Scientist: The target is a nucleotidyltransferase from Bacillota, possibly just one domain of it: MTKKYIMFLEDILKCIDKIEEYTKGMDFEKFRNNQLVIDAVIRNLEVIGEASKYVPDEIRESYPSVPWKSMIGLRNILIHEYFGIDEEIVWEIVSSDLKKIKPVIEEIIRNS

The starting binder is an antibody Fv: VH: EVQLQESGPSLVKPSQTLSLTCSVTGDSVSRSPWSWIRKFPGNKLEYMGYISKNGKTYYHPSLKSRISITRDTSKNQHYLQLSSVTTEDTATYYCANGLLMYWGEGTLVTVSA VL: DIVLTQSPATLSVTPGDSVSLSCRASQSVDVLLHWYQQKSHESPRLLIKYLSFLMSGIPSRFSGSGSGTDFTLSINSVETEDFGMYFCQQKDSPPVTFGGGTKLEIK

The two are predicted to dock like this:
Amino acid sequence: MTKKYIMFLEDILKCIDKIEEYTKGMDFEKFRNNQLVIDAVIRNLEVIGEASKYVPDEIRESYPSVPWKSMIGLRNILIHEYFGIDEEIVWEIVSSDLKKIKPVIEEIIRNS
Amino acid sequence: EVQLQESGPSLVKPSQTLSLTCSVTGDSVSRSPWSWIRKFPGNKLEYMGYISKNGKTYYHPSLKSRISITRDTSKNQHYLQLSSVTTEDTATYYCANGLLMYWGEGTLVTVSA
Amino acid sequence: DIVLTQSPATLSVTPGDSVSLSCRASQSVDVLLHWYQQKSHESPRLLIKYLSFLMSGIPSRFSGSGSGTDFTLSINSVETEDFGMYFCQQKDSPPVTFGGGTKLEIK
């Protein structure tokens, strides 16, 4: 079996790196006041969600600490029209969730 | 750190209007959505509604004719009004942010003659 | 309205046990399901947002899983501070609804 899924894991890492760069030196107050950064972060989170769809179930089951289904659902989380985009949820994902996820994605690539 | 505190009467008579205040520190009331939730005796939670950062409101359909959620940016407070109360409105009332990440301590309101 | 049915109503365990709490939705809520803990005399506390994103400060022994209509909150090696009420909540479709709760109590 070819390991084509590694490309998607690398896409996830690339998007995390971009988000870290865009939010460097920010707290939530600065983030919520910068619509350009918010839009750029949302775009990269959507790409993370799309790339996550192509990670095989075997890999997902071996690394259950990564919230694979929630990541796949990121687009629906971010653009749900009834409540709109809540900058606070975007910030929580960026400031906490991605930091926990990144080293595990790196580990998957190393072990592949 | 966002903190929320409910205040208002603990006893309200049937047919009166229940009025509660949520005081917010650590965020501006105009920059976030704010929610009201209540917990009935027996541990049932009901989401009552919210006010968006743009001032638009959403109310639970069963409460729509009786509920009003408003805010005052100069006092950094938001408010719940529930009219025509009955004993079935006896509950602990919580204010919270829109993500329900930050909750107030809750205030028990008893509706009794 | 989307009805969330939690089971069991009460779960009695010894500290150190691992447990799973169930929440079933009357229709799909995708990943838009959240878990709250409420201890006696405290306000609800958000544990897990959007199926399985663990909130900051929540111990890693908590995890969420499932999809669509069937959801599980798992606690590996229950500690004494974990006893209390657990509620699921959906935000997919108005009105926002909560499950009826599961009481986690010491055996």

How does it sit?

Colleague: Everything here is computed, both the structures and the verdicts on whether binding rises, falls or holds. Numbering is sequential along each chain, with H: marking the heavy chain, L: the light chain and no prefix the target.

CDR-L1 and CDR-L2 lie on a largely helical surface running from P67 to I77, and CDR-L2 also reaches I89 and D97. CDR-L3 meets the loop carrying H80, Y82 and F83. CDR-H3 covers D86, E88 and I89, while CDR-H1 makes polar contacts with E29, R32 and N33.

Scientist: Take H:S32E/L:L32N. The serine hydrogen-bonds to R32, and the leucine packs against I77. What happens?

Colleague: Computed binding goes down, so the starting design remains the parent. H:E32 forms a salt bridge with R32 but also sits near the like-charged E88. L:N32 still touches I77, though an amide is a poorer partner for a hydrocarbon side chain. Either could be responsible.

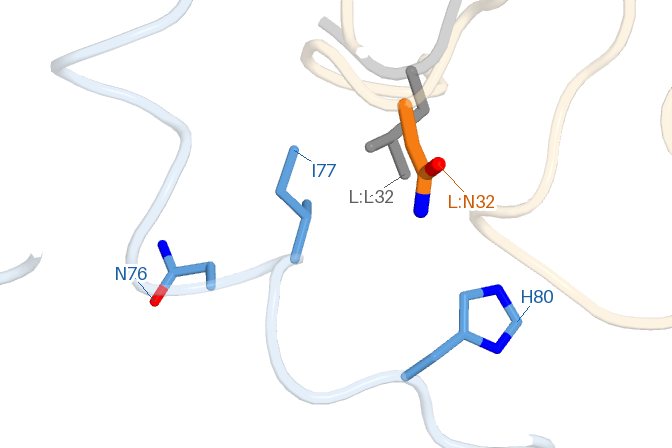
L:L32N beside N76, I77 and H80, with the old side chain in gray, the new one in orange and target residues in blue. The close-ups each come from a single predicted structure, whose polar contacts are dashed; the discussion ignores those that don't recur across predictions.

Scientist: What about H:P33Y/H:Y102H? The proline only grazes D86, and the tyrosine hardly reaches E88.

Colleague: That mutant comes out ahead in the prediction and becomes the parent. H:Y33 packs against F83 and hydrogen-bonds to its backbone, while H:H102 hydrogen-bonds to E88. Elsewhere, L:M55 and L:S56 pick up E92. Two marginal positions now make real contacts, which probably explains the gain, though I can't divide the credit.

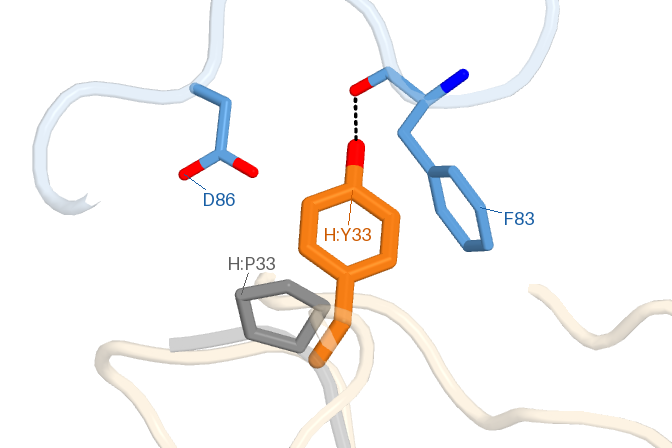
H:P33Y with target residues F83 and D86.

Scientist: In H:Y58F/H:G98N/L:S56A, the tyrosine rests on Y82, the glycine brushes F83, and the serine hydrogen-bonds to E92 and S96.

Colleague: It ranks about level, and the parent stays. H:F58 loses steady contact, while H:N98 gains a hydrogen bond to D86. L:A56 keeps only its backbone bond to E92. Either the gains and losses cancel or these contacts matter little.

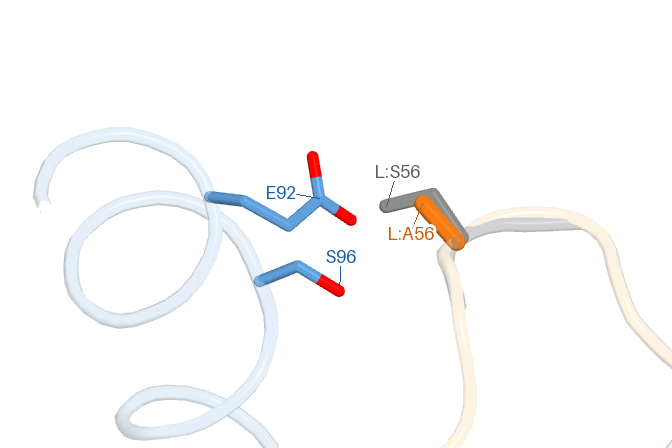
L:S56A with target residues E92 and S96.

Scientist: And H:D27E/L:L51D/L:S56R? H:D27 pairs with R32 near the acidic E29, L:L51 packs against K69, and L:S56 has those bonds to E92 and S96.

Colleague: It is far less likely to bind, by the model. H:E27 keeps the salt bridge, and L:R56 forms one with E92 and hydrogen-bonds to S95. But L:D51 scarcely touches K69, and the backbone bond from framework residue L:G66 to K69 disappears. Leucine may suit the lysine's hydrocarbon stem better than a short acid does, despite the opposite charges.

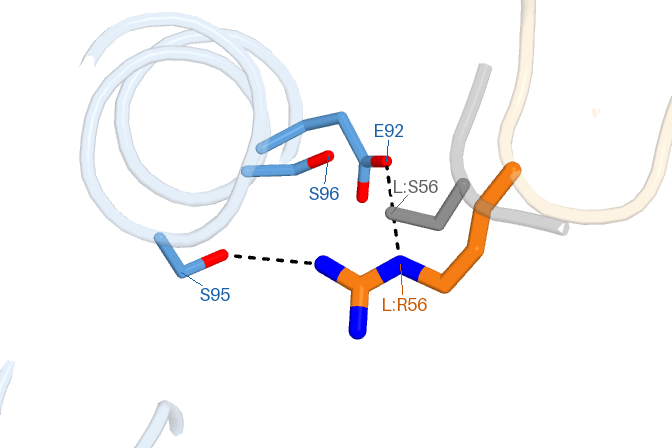
L:S56R with target residues E92, S95 and S96.

Scientist: Consider L:S52T/L:F53Y/L:M55N, all in CDR-L2. The serine hydrogen-bonds to S70, and the methionine lies against E92. The phenylalanine nestles among P67, S70, M71, L74, I77 and D97.

Colleague: Computed binding drops sharply. L:Y53 retains only S70 and D97, L:T52 loses the backbone bond to S70, and L:N55 makes no lasting contact. The L:L54 backbone also lets go of K100. I suspect the mostly nonpolar pocket accommodates an added hydroxyl poorly, but any of the three could disturb the loop.

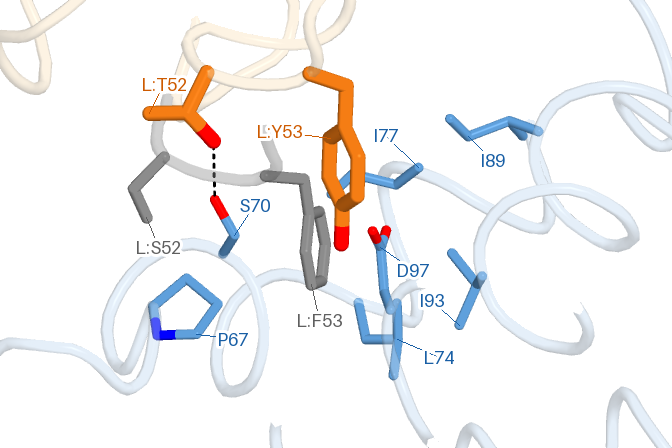
L:F53Y and L:S52T with target residues including P67, S70, L74 and D97.

Scientist: How does L:V31H/L:K91L fare? The valine sits against G73 and I77. The lysine packs on F83, with a backbone bond to H80.

Colleague: It ranks much worse. L:L91 preserves the lysine's contacts, and L:H31 even adds N76 and a hydrogen bond to the G73 backbone. However, the backbone bonds to K69 and K100 go, as does L:M55's packing on E92. The larger histidine may be wedging the light chain away from the helix.

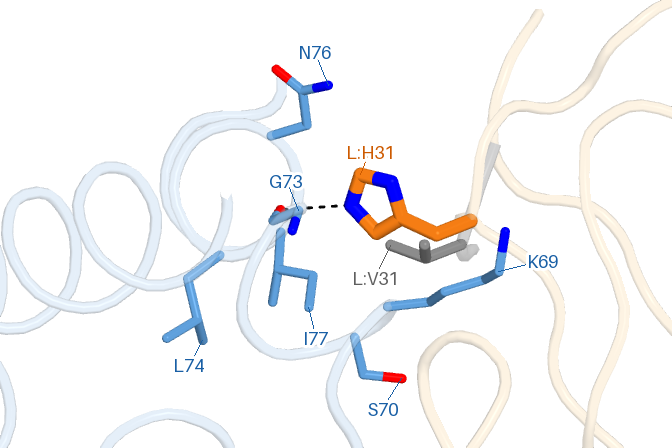
L:V31H with target residues including G73, N76 and I77.

Scientist: Next is H:M101V/L:Y50R/L:F53L. The methionine covers E88 and I89, and the phenylalanine occupies its pocket. L:Y50 packs against I77 and I89, with a backbone bond to S70.

Colleague: This falls far behind in the prediction, and the model cannot place the antibody reliably, so there are no new contacts to read. Shrinking two nonpolar side chains while putting a charge beside the isoleucines plausibly undermines the hydrophobic center.

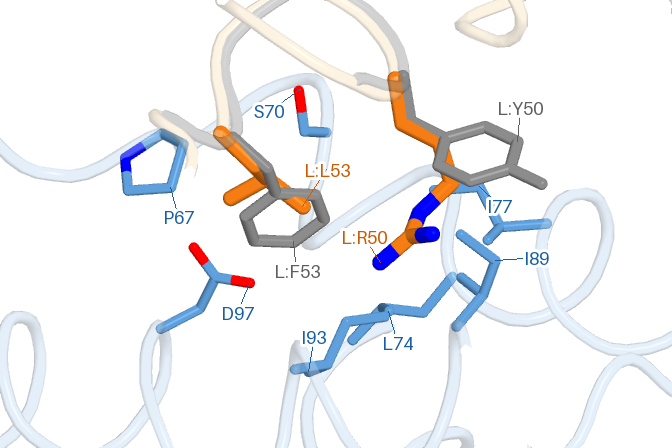
L:F53L and L:Y50R overlaid on the parent's pose, with target residues including L74, I77 and I89.

Scientist: What of L:S56Y/L:P94F? The serine bonds to E92 and S96, and the proline touches Y82.

Colleague: Computed binding is essentially unchanged, so the parent is kept. L:Y56 holds the backbone bond to E92 and leans on S96. L:F94 packs against Y82, while H:Y58 loses that contact. Both sites seem to have room for a ring without profiting from it.

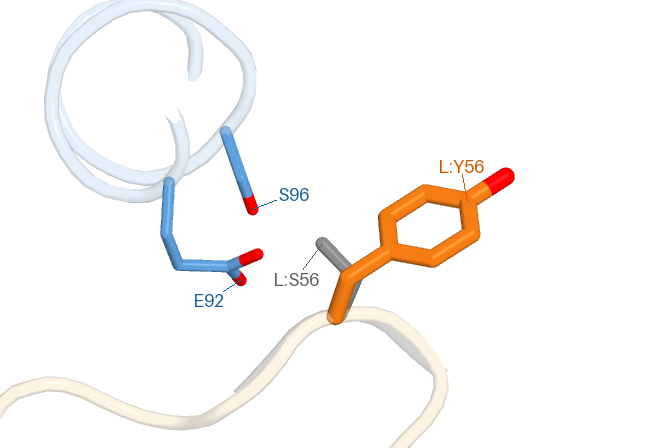
L:S56Y with target residues E92 and S96.

Scientist: Then H:D27N/L:D30P/L:F53Y. H:D27 makes the salt bridge with R32, L:D30 hydrogen-bonds to N76, and L:F53 sits in the pocket by L74.

Colleague: The mutant ranks far worse and has no trustworthy pose. Tyrosine at L:53 again accompanies a large loss. Still, proline could distort CDR-L1, and asparagine removes the charge facing R32, so the cause is unresolved.

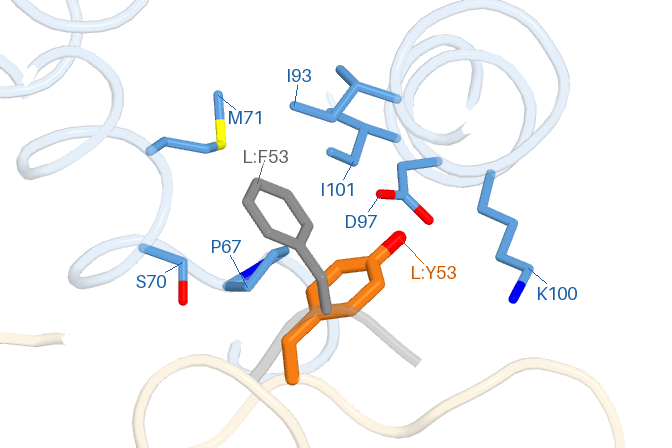
L:F53Y with target residues including P67, S70, M71 and D97.

Scientist: How about H:R31N/L:S56K/L:P94V? The arginine forms a salt bridge with E29, hydrogen-bonds to N33, and both packs against and bonds to R32 despite their like charges. The serine bonds to E92 and S96, and the proline meets Y82.

Colleague: By the model, it is less likely to bind. H:N31 keeps only the packing on R32, and L:K56 barely reaches its neighbors. L:V94 stays on Y82, although H:Y58 comes off it. Losing the arginine's long polar reach is a reasonable explanation, with L:K56 perhaps contributing.

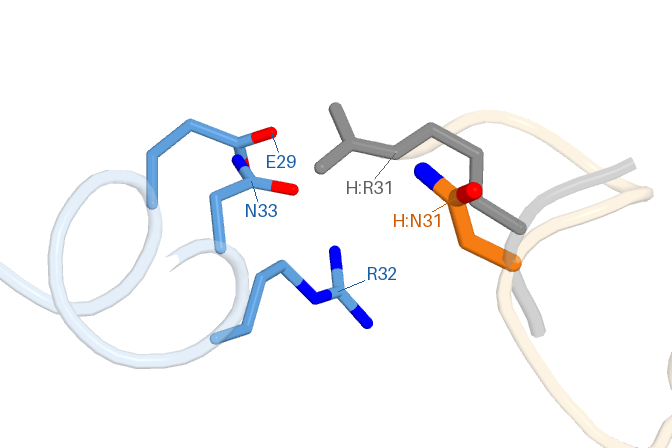
H:R31N with target residues E29, R32 and N33.

Scientist: In H:L99I/L:S52G, the leucine packs against D86 and I89, and the serine bonds to S70 through both backbone and side chain.

Colleague: Computed binding goes up, and this is the new parent. H:I99 keeps D86 and I89 and also touches E88. L:G52 retains the backbone bond to S70, so the hydroxyl appears dispensable. Isoleucine may fit more snugly, or glycine may let CDR-L2 settle more comfortably against the helix.

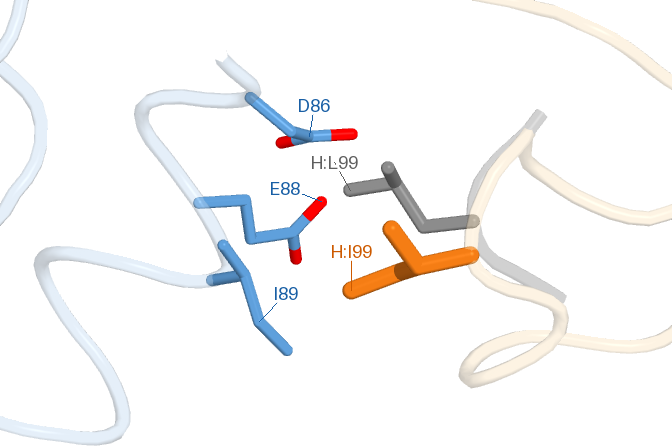
H:L99I with target residues D86, E88 and I89.

Scientist: And H:H102Y/L:P94L? The histidine hydrogen-bonds to E88, and the proline rests on Y82.

Colleague: It comes out even in the prediction, and neither mutation is kept. The restored tyrosine hardly touches E88, while L:L94 reaches F83 as well as Y82. Extra packing might offset the lost bond, or both effects might be small.

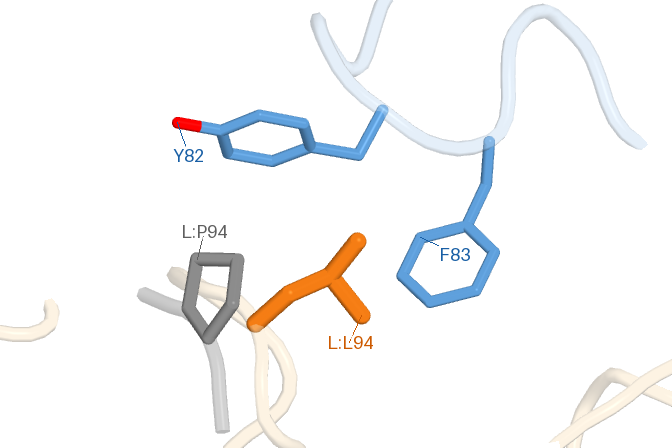
L:P94L with target residues Y82 and F83.

Scientist: Take L:Y50R/L:L51G. The tyrosine spans I77 and I89 and bonds to S70 through its backbone, and the leucine lies against K69.

Colleague: Computed binding falls steeply, and no dependable pose emerges. Both mutants carrying L:R50 behave this way, which suggests that a charge is unwelcome by those isoleucines. Glycine also removes the side chain that covers K69, so arginine may not be acting alone.

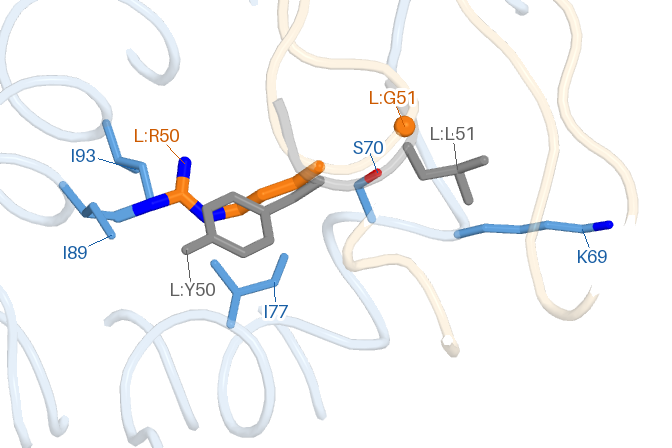
L:Y50R and L:L51G with target residues including K69, I77 and I89.

Scientist: What about H:Y50F/L:Y50I? The heavy-chain tyrosine packs on F83, and the light-chain one on I77 and I89.

Colleague: It ranks worse. H:F50 still meets F83. L:I50 keeps I77 and the backbone bond to S70 but misses I89, and a new salt bridge between L:K91 and D86 doesn't make up the difference. L:50 probably needs the ring's reach as well as its nonpolar surface.

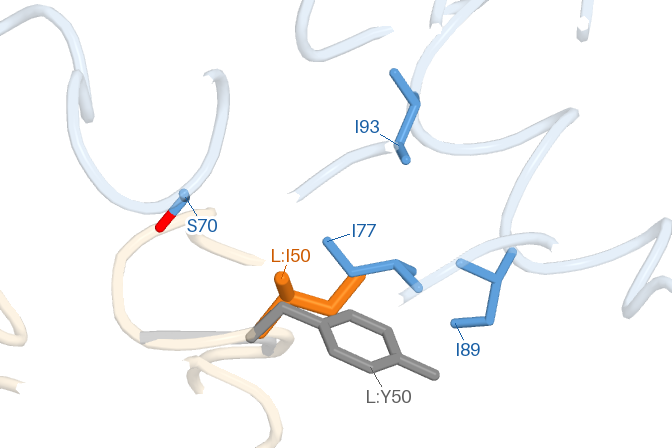
L:Y50I with target residues S70, I77, I89 and I93.

Scientist: Consider H:N54D/L:K91Q/L:P94L. The asparagine has no steady contact, the lysine lies against F83, and the proline against Y82.

Colleague: This one is more likely to bind, by the model, and takes over as the parent. L:Q91 hydrogen-bonds to H80 and, through a backbone bond, to Y82. L:L94 packs on Y82, and H:D54 still has no steady partner. CDR-H3 adjusts too, with H:M101 gaining I89 and H:H102 replacing H:I99 against E88. Glutamine's bonds to the loop are a plausible cause, but nothing isolates them.

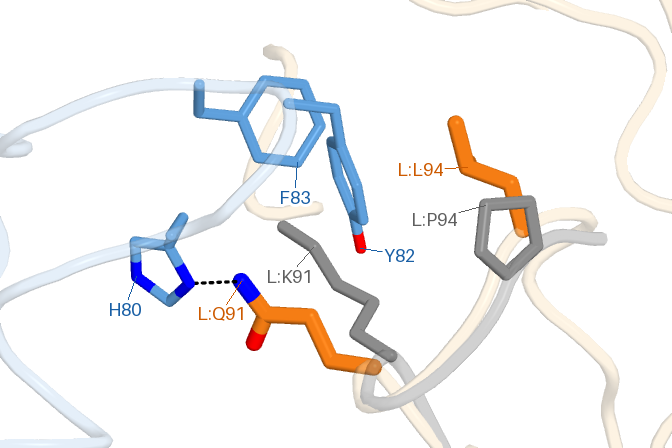
L:K91Q and L:P94L with target residues H80, Y82 and F83.

Scientist: How does H:S32H/L:L51Y/L:L54M do? The serine now only skims R32, L:L51 packs against K69, and L:L54 makes a backbone bond to K100.

Colleague: It comes out far behind in the prediction. H:H32 hydrogen-bonds to R32, and L:Y51 touches K69 and S70. Yet L:M54 loses the K100 bond, and the backbone bonds from L:G66 to K69 and L:Q91 to Y82 vanish. Bulkier side chains may be shifting the light chain out of register.

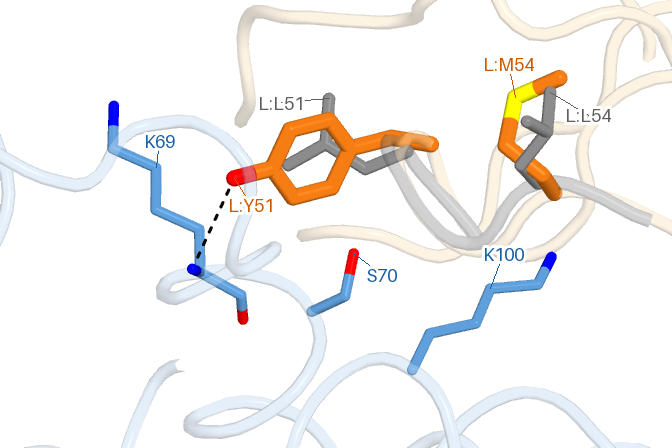
L:L51Y and L:L54M with target residues K69, S70 and K100.

Scientist: And H:R31N/H:G98L/L:L32K? The arginine engages E29, R32 and N33, the glycine just brushes F83, and the leucine packs against I77.

Colleague: Computed binding goes down. H:N31 bonds to R32 but loses E29 and N33. H:L98 gains F83, while L:K32 trades I77 for N76. L:F53 also loses I77, and H:M101 loses I89. Poorer cover of those isoleucines and the shorter side chain at H:31 could both contribute.

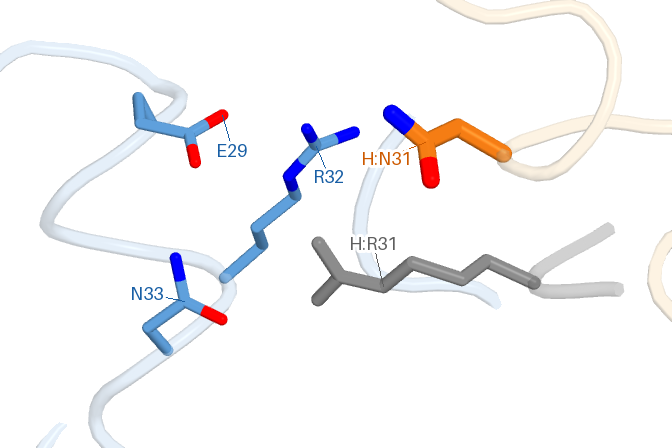
H:R31N with target residues E29, R32 and N33.

Scientist: What happens with H:D27Q/L:Q91L/L:L94M? The aspartate pairs with R32, the glutamine bonds to H80 and Y82, and the leucine packs on Y82.

Colleague: It ranks about the same, so the parent stands. H:Q27 merely packs against R32, and H:R31 loses its salt bridge with E29, so neither ion pair looks essential. L:L91 packs on H80 and F83, with a backbone bond to H80, and L:M94 covers Y82 and F83. Packing can apparently stand in for glutamine's bonds. Tolerance of L:L91 here also points toward L:V31H in that earlier loss.

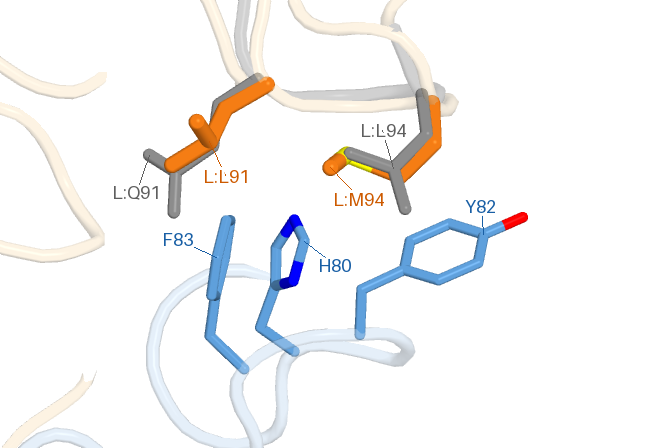
L:Q91L and L:L94M with target residues H80, Y82 and F83.

Scientist: Which design is best overall?

Colleague: The current parent, carrying H:P33Y/H:N54D/H:L99I/H:Y102H and L:S52G/L:K91Q/L:P94L. It ranks far better than the start, and its predicted interface is confident.

Its sequences are: VH: EVQLQESGPSLVKPSQTLSLTCSVTGDSVSRSYWSWIRKFPGNKLEYMGYISKDGKTYYHPSLKSRISITRDTSKNQHYLQLSSVTTEDTATYYCANGILMHWGEGTLVTVSA VL: DIVLTQSPATLSVTPGDSVSLSCRASQSVDVLLHWYQQKSHESPRLLIKYLGFLMSGIPSRFSGSGSGTDFTLSINSVETEDFGMYFCQQQDSLPVTFGGGTKLEIK

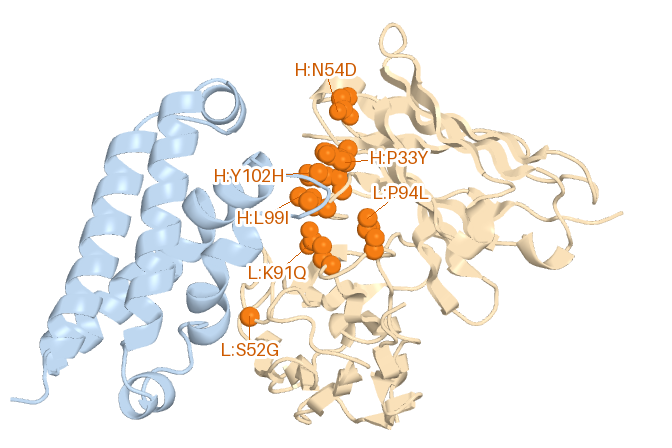
The whole final complex, with the target in pale blue, the binder in pale orange and side chains that differ from the start as orange spheres.

Scientist: So what does this target want from a binder?

Colleague: The predictions favor a closely fitted, nonpolar light-chain core: phenylalanine at L:53 in the pocket by P67, M71 and L74, tyrosine at L:50 across I77 and I89, and leucine at L:51 on K69. Valine at L:31 and leucine at L:32 complete the cover of I77. Glycine suffices at L:52, and the backbone bonds to K69, S70 and K100 seem worth preserving.

Around that core, they favor aromatics at H:33 and H:50 against F83, nonpolar residues at H:99 and H:101 over I89, and arginine at H:31. Histidine at H:102 suits E88, though it may be optional. L:91 accepts glutamine or leucine, L:94 takes several nonpolar side chains, and L:56 tolerates alanine or tyrosine.

They disfavor charged or amide side chains at L:32, arginine at L:50, extra bulk at L:31, and replacing L:L51 or L:F53. New salt bridges at the rim do not rescue mutants whose core is disturbed. Since the mutations always come in groups, each single-position preference remains an inference.